User: The target is the C-terminal domain of the 28 kDa class-mu glutathione S-transferase from Schistosoma haematobium. What site does this 66-residue minibinder face?

Target: TEEEYYNVEKLIGQAEDLEHEYYKTLMKPEEEKQKIIKEILNGKVPVLLDIICESLKASTGKLAVGDKVTLADLVLIAVIDHVTDLDKEFLTGKYPEIHKHRENLLASSPRLAKYLSDRAATPF

Starting binder: PSELEMRFIKLLQKHLGHRVKSLETIIITFNAMLDNEELFKSIIATASDDDKAEFYRLYNELIAQQ

The two are predicted to dock like this:
């Protein structure tokens, strides 16, 4: 539907904004990288995560837009994993809507779940 | 990934490249599409008839291997 399409695009945009913050940390000397990580995790990253959580709360189903897997879910899980790369503990105990979304997506997507599990065991 | 998987991923990257910039997200999408035929159909819906035919051929062959 048109409303579902709009909500998918909106969420993708929110996730891409978060990804842009992540990109600031790439290809930096370790000291500068850690400084930037601290800046974004105390700045725009929490703001963007709050916005994303509100979008997930507004969903009519178990996923980002209803109960069907859409591109929004896939962009979101990729971007959220990058936050964990920056600070392993940042999401722990916070943003329950994000954790629930990941759980629901992987339950419905076993090949994806296996890929992500294998990736964690090897960087690629 | 197999040669067949690489062909699918490259075609998917061509199709979604204007919307999805990250190869990581393309690969995530590839894996989800193989789990979910409805998702597969919805993503390729805007592809050209030639690309749709190629997507279906690759998808059907990959599913048959599972």
């Amino acid at each position: 539907t048109e409303e579902e399409y709009y909500n998918v695009e909106k969420l993708i945009g929110q996730a891409e904004d978060l990804e842009h913050e992540y990109y600031k940390t790439l290809m930096k000397p370790e000291e500068e990288k850690q400084k930037i990580i601290k800046e974004i995790l105390n700045g725009k990253v929490p703001v963007l995560l709050d916005i994303i959580c509100e979008s997930l709360k507004a969903s009519t189903g178990k996923l980002a837009v209803g109960d069907k897997v859409t591109l929004a879910d896939l962009v979101l899980i990729a971007v959220i994993d990058h936050v964990t790369d920056l600070d392993k503990e940042f999401l722990t105990g916070k943003y329950p809507e994000i954790h629930k979304h990941r759980e629901n997506l992987l339950a419905s997507s076993p090949r994806l779940a296996k890929y992500l599990s294998d990736r964690a065991a090897t960087p690629f | 990934p197999s040669e067949l998987e690489m062909r699918f991923i490259k075609l998917l990257q061509k199709h979604l490249g204007h919307r999805v910039k990250s190869l990581e997200t393309i690969i995530i999408t590839f894996n989800a599409m193989l789990d979910n035929e409805e998702l597969f159909k919805s993503i390729i819906a805007t592809a050209s008839d030639d690309d749709k035919a190629e997507f279906y051929r690759l998808y059907n062959e990959l599913i048959a291997q599972q």

Reply: A mostly helical surface, where target Leu71, Leu74, Val75, Ala78 and Leu112 form a hydrophobic patch bordered by His82, Arg111, Tyr115 and Arg119. The binder's second helix lies across it. All structures and binding effects here are computed and would need confirming by experiment.

User: Classify the binder edits Glu24Ala/Glu38Asp/Leu39Val: enhancing, neutral or detrimental?

Reply: Neutral, by prediction, so the start remains the working design. In helix 2, Ala24 trades a hydrogen bond to target His82 and a salt bridge to Arg119 for contact with Phe124. In helix 3, Asp38 loses the salt bridge to target Lys68, and Val39 keeps target Val69 but not Thr70. New packing along helix 2 may offset these losses.

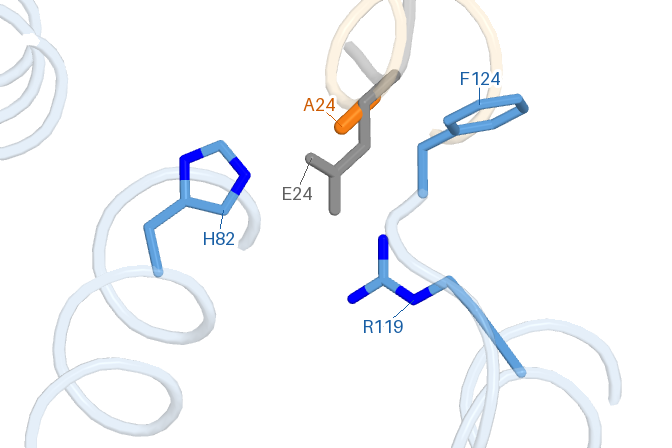
Glu24Ala near target His82, Arg119 and Phe124, with the old side chain gray, the new one orange and target residues blue. Throughout, dashed lines are the polar contacts of just the one model drawn; a bond that most other predictions lack is treated as absent in the text.

User: What does Lys21His/Ile27Val/Asn60Asp do to affinity?

Reply: It leaves predicted affinity about the same and is not carried forward. His21, in a binder loop, only grazes target Glu16 and Tyr23. Val27 keeps isoleucine's contact with target Tyr115 and adds Phe124, while position 60 in helix 4 stays off the interface.

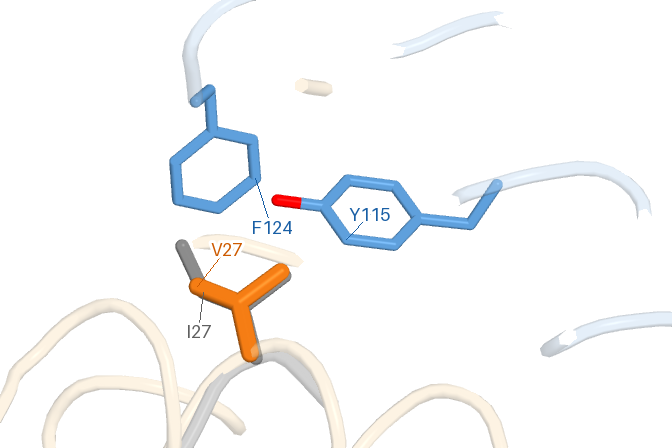
Ile27Val beside target Tyr115 and Phe124.

User: Does the Glu24Leu variant enhance binding?

Reply: Yes, predicted binding improves, and this becomes the working design. Leucine gives up glutamate's polar bonds and nestles against target Ala78, His82, Tyr115 and Arg119, while binder Lys21 picks up target Tyr23. Covering these surfaces with a nonpolar side chain probably pays better than a charge pair that must compete with water.

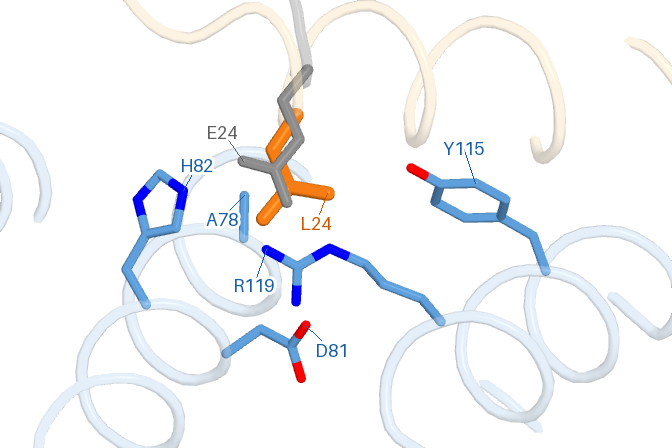
Glu24Leu among target Ala78, Asp81, His82, Tyr115 and Arg119.

User: Give me a call on Lys21Trp/Ser22Gly/Leu24Tyr/Leu39Trp: keep, cut or indifferent?

Reply: Cut; modelled binding is far worse. Yet Trp21 reaches target His20, Tyr24 hydrogen-bonds to target Asp81 and Arg119, and Trp39 adds target Leu71. Against that, the binder loop loses its backbone hydrogen bonds with target Tyr23, and binder Leu16 and Ile28 part from target Leu71 and Leu116, respectively. The bulky rings may disturb the fit, but no edit can be singled out.

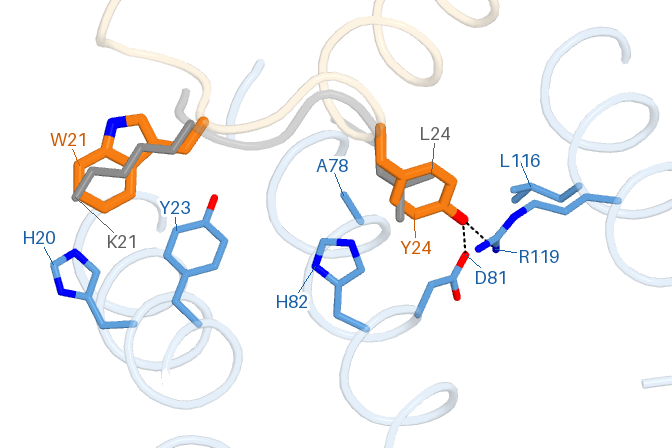
Leu24Tyr and Lys21Trp with target His20, Tyr23, Asp81, His82 and Arg119.

User: Predict the direction in which Glu38Asp shifts affinity.

Reply: Neither direction; affinity is predicted to hold, and Glu38 stays. The shorter aspartate no longer pairs with target Lys68, which suggests that this salt bridge contributes little.

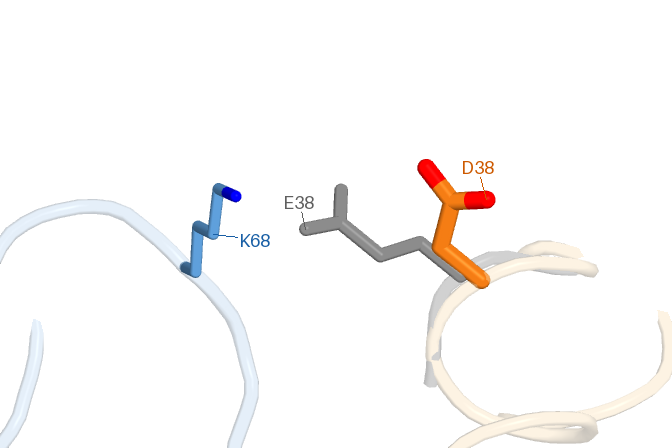
Glu38Asp near target Lys68.

User: Is Leu24Asp enhancing, neutral or detrimental?

Reply: Probably detrimental, by prediction, so Leu24 stays. Aspartate bonds to target His82 and Arg119 as glutamate did, but gives up leucine's packing, including that against Ala78 and Tyr115. Binder Lys21 also lets go of target Tyr23. This fits a preference for nonpolar bulk at position 24.

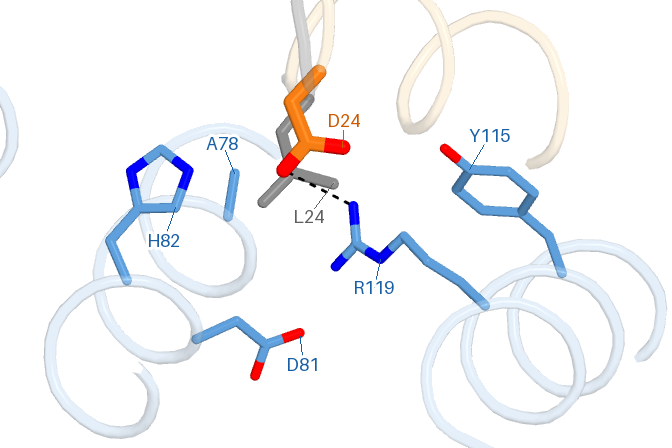
Leu24Asp among target Ala78, His82, Tyr115 and Arg119.

User: What happens to affinity with Ser22Arg/Asp35Lys/Asn36Phe/Glu38Trp?

Reply: Predicted affinity falls sharply, and the variant is dropped. The binder can no longer be placed reliably, so its new contacts are unknown. Previously, Ser22 bonded to target Tyr23, Asn36 brushed target Val69, Glu38 paired with target Lys68, and Asp35 hydrogen-bonded to target Ser109 and the Arg111 backbone. Lysine cannot accept such bonds and may repel the arginine, though the other edits could share the blame.

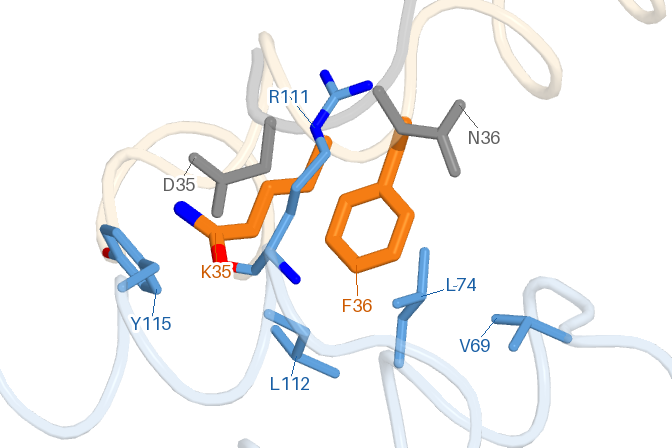
Asp35Lys and Asn36Phe, with the old binder laid onto the new pose, near target Val69, Leu74 and Arg111.

User: Does Ile27Ala/Thr29Leu/Asp35Trp/Leu39Val enhance binding?

Reply: No, it greatly reduces computed binding, so the working design stands. Trp35 still touches target Arg111 but loses aspartate's hydrogen bonds. Ala27 swaps target Tyr115 for Phe124, Leu29 adds target Leu71, and Val39 retains only target Val69. Another steep drop with Asp35 replaced suggests that it matters, although neither variant isolates it.

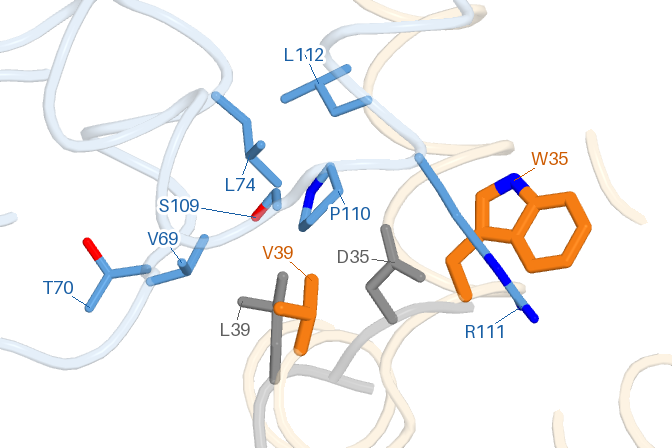
Asp35Trp and Leu39Val with target Val69, Ser109, Arg111 and Leu112.

User: Keep, cut or indifferent on Lys10Arg/Leu34Met/Ile63Met?

Reply: Keep; predicted binding improves slightly, making this the working design. Met34 in helix 2 rests against target Arg111 as leucine did, and binder positions 10 and 63 make no lasting contact before or after. The contacts don't explain the gain.

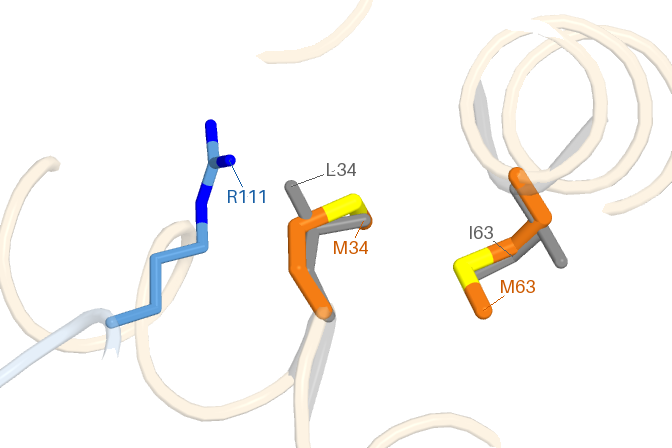
Leu34Met and Ile63Met, shown with target Arg111.

User: Which way does Leu24Asp/Ile27Val/Ala32Gly/Leu39Val shift affinity?

Reply: Downward; affinity is expected to drop, and the edits are discarded. Asp24 again trades packing for polar bonds, Val27 holds target Tyr115, and Val39 loses target Thr70. Gly32 lacks the methyl group that sat against target Leu74 and may also loosen helix 2. Several small losses plausibly add up.

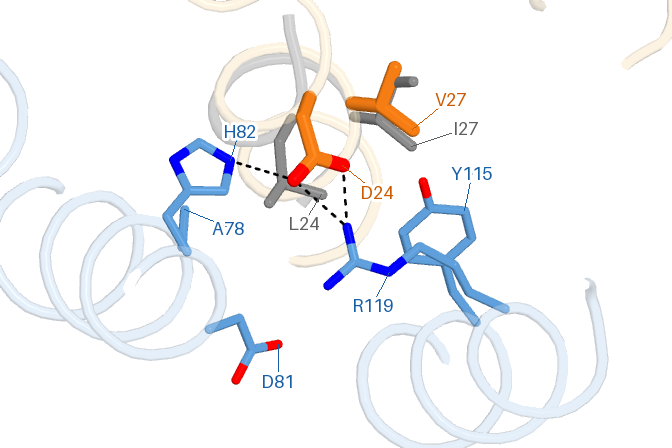
Leu24Asp and Ile27Val with target Ala78, His82, Tyr115 and Arg119.

User: How would you classify Leu24Asp/Thr25Ala/Ala32Gly?

Reply: Neutral in the predictions, leaving the working design unchanged. Asp24 bonds to target His82 and Arg119, Ala25 loses threonine's contact with target Val75, and Gly32 only skims target Leu74. Binder Val20 now reaches target Val75, and binder Ser22 hydrogen-bonds to target Glu19, which may compensate. The cost of Asp24 seems to depend on its neighbors.

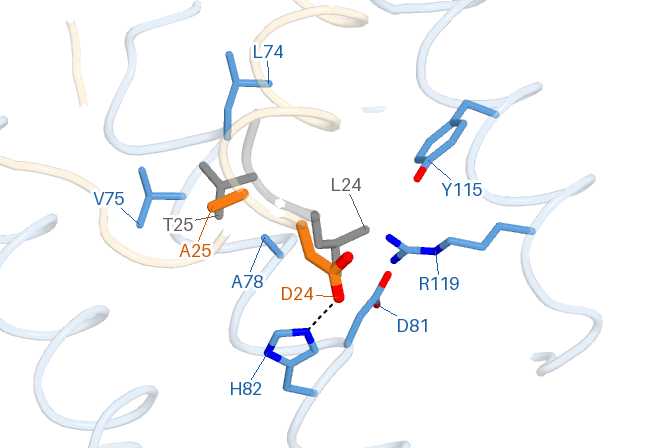
Leu24Asp and Thr25Ala with target Val75, Ala78, His82 and Arg119.

User: What does Leu24Asp/Ala32Gly/Leu39Val/Asp50Lys do to affinity?

Reply: It reduces predicted affinity and is set aside. Asp24 offers just a salt bridge to target Arg119, and Gly32 hardly reaches target Leu74. Val39 keeps target Val69 and Thr70, while position 50 in helix 4 remains clear of the target. Thinner packing along helix 2 is a plausible cause.

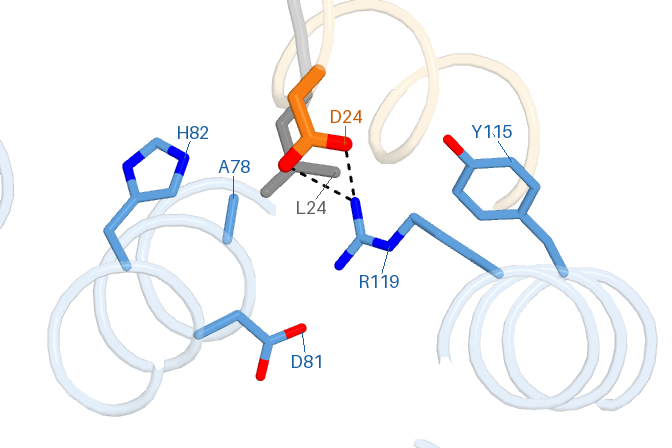
Leu24Asp near target Ala78, Asp81, His82, Tyr115 and Arg119.

User: Does the Leu16Gly variant enhance binding?

Reply: No, modelled binding is far weaker, so Leu16 is retained. This helix 1 leucine leans on target Leu71, and with glycine no dependable binding arrangement emerges. Since that contact also disappears harmlessly in the Glu38Asp variant, the damage may come from destabilizing the binder's own fold.

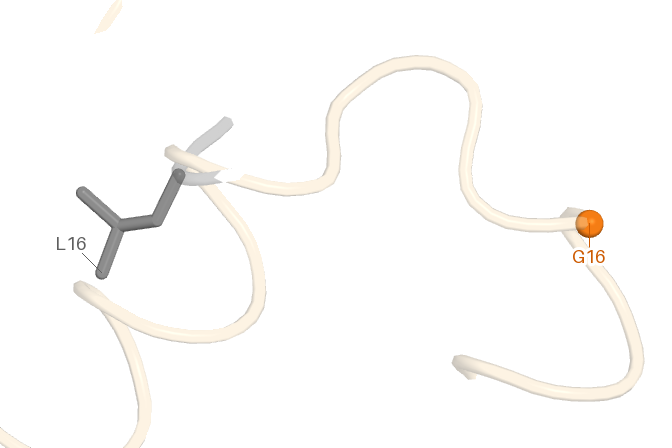
Leu16Gly, with the old binder laid onto the new pose and no target residue close enough to draw.

User: What is your call on Pro1Met/Met34Leu/Leu39Val/Met63Ile?

Reply: Keep; predicted binding improves, and this becomes the working design. Leu34 and Ile63 restore the starting residues, with Leu34 still against target Arg111 and positions 1 and 63 off the interface. Val39 loses target Thr70, but binder Ile43 gains target Leu71. Binder Asp35 exchanges its bond to target Ser109 for one to the Leu112 backbone and meets Pro110. The helices may settle better, but Val39 also appears in neutral and worse variants, so it cannot take the credit alone.

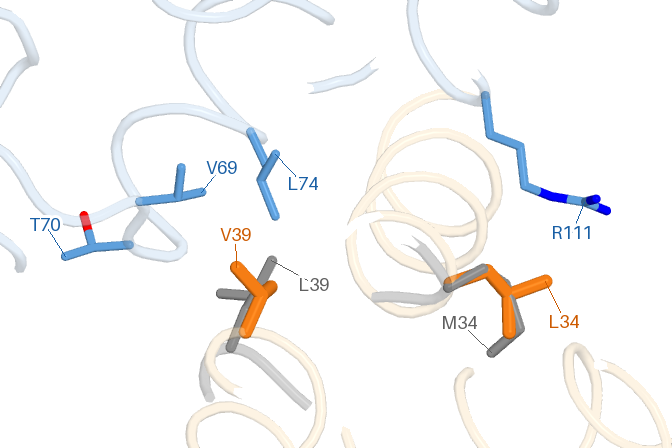
Leu39Val and Met34Leu with target Val69, Thr70, Leu74 and Arg111.

User: Which design is best overall?

Reply: That one, carrying Pro1Met/Lys10Arg/Glu24Leu/Leu39Val relative to the start. It is predicted to bind far better than the start, with moderate confidence in the modelled interface.

Final binder: MSELEMRFIRLLQKHLGHRVKSLLTIIITFNAMLDNEEVFKSIIATASDDDKAEFYRLYNELIAQQ

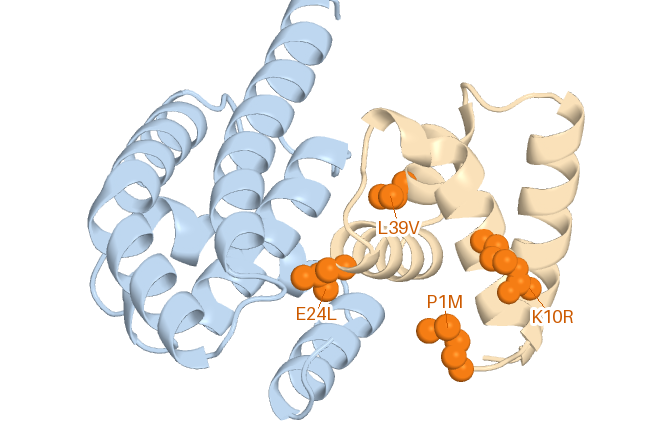
The final complex, with the target pale blue, the binder pale orange and side chains that differ from the start as orange spheres.

User: What does this target want from a binder?

Reply: The predictions favor a largely nonpolar face on helix 2. Binder Ile28 sits at its center, against target Leu74, Ile77, Ala78, Leu112, Tyr115 and Leu116, flanked by binder Thr25, Ile27, Thr29 and Ala32. Leucine at position 24 is the clearest single gain. At the helix's other end, binder Asn31 and Asp35 supply compact hydrogen-bonding groups around target Arg111. Binder Glu5 and Arg19 pair with target Arg111 and Glu9, respectively, while the aliphatic binder residues Val20, Val39 and Ile43 cover target Val69 and Leu71. The salt bridge from binder position 38 looks dispensable.

The predictions disfavor glycine at binder position 16 and, in most settings, aspartate at 24. Less certainly, because the edits come in groups, they argue against replacing Asp35, crowding the interface with aromatic rings, or trimming several packing side chains at once.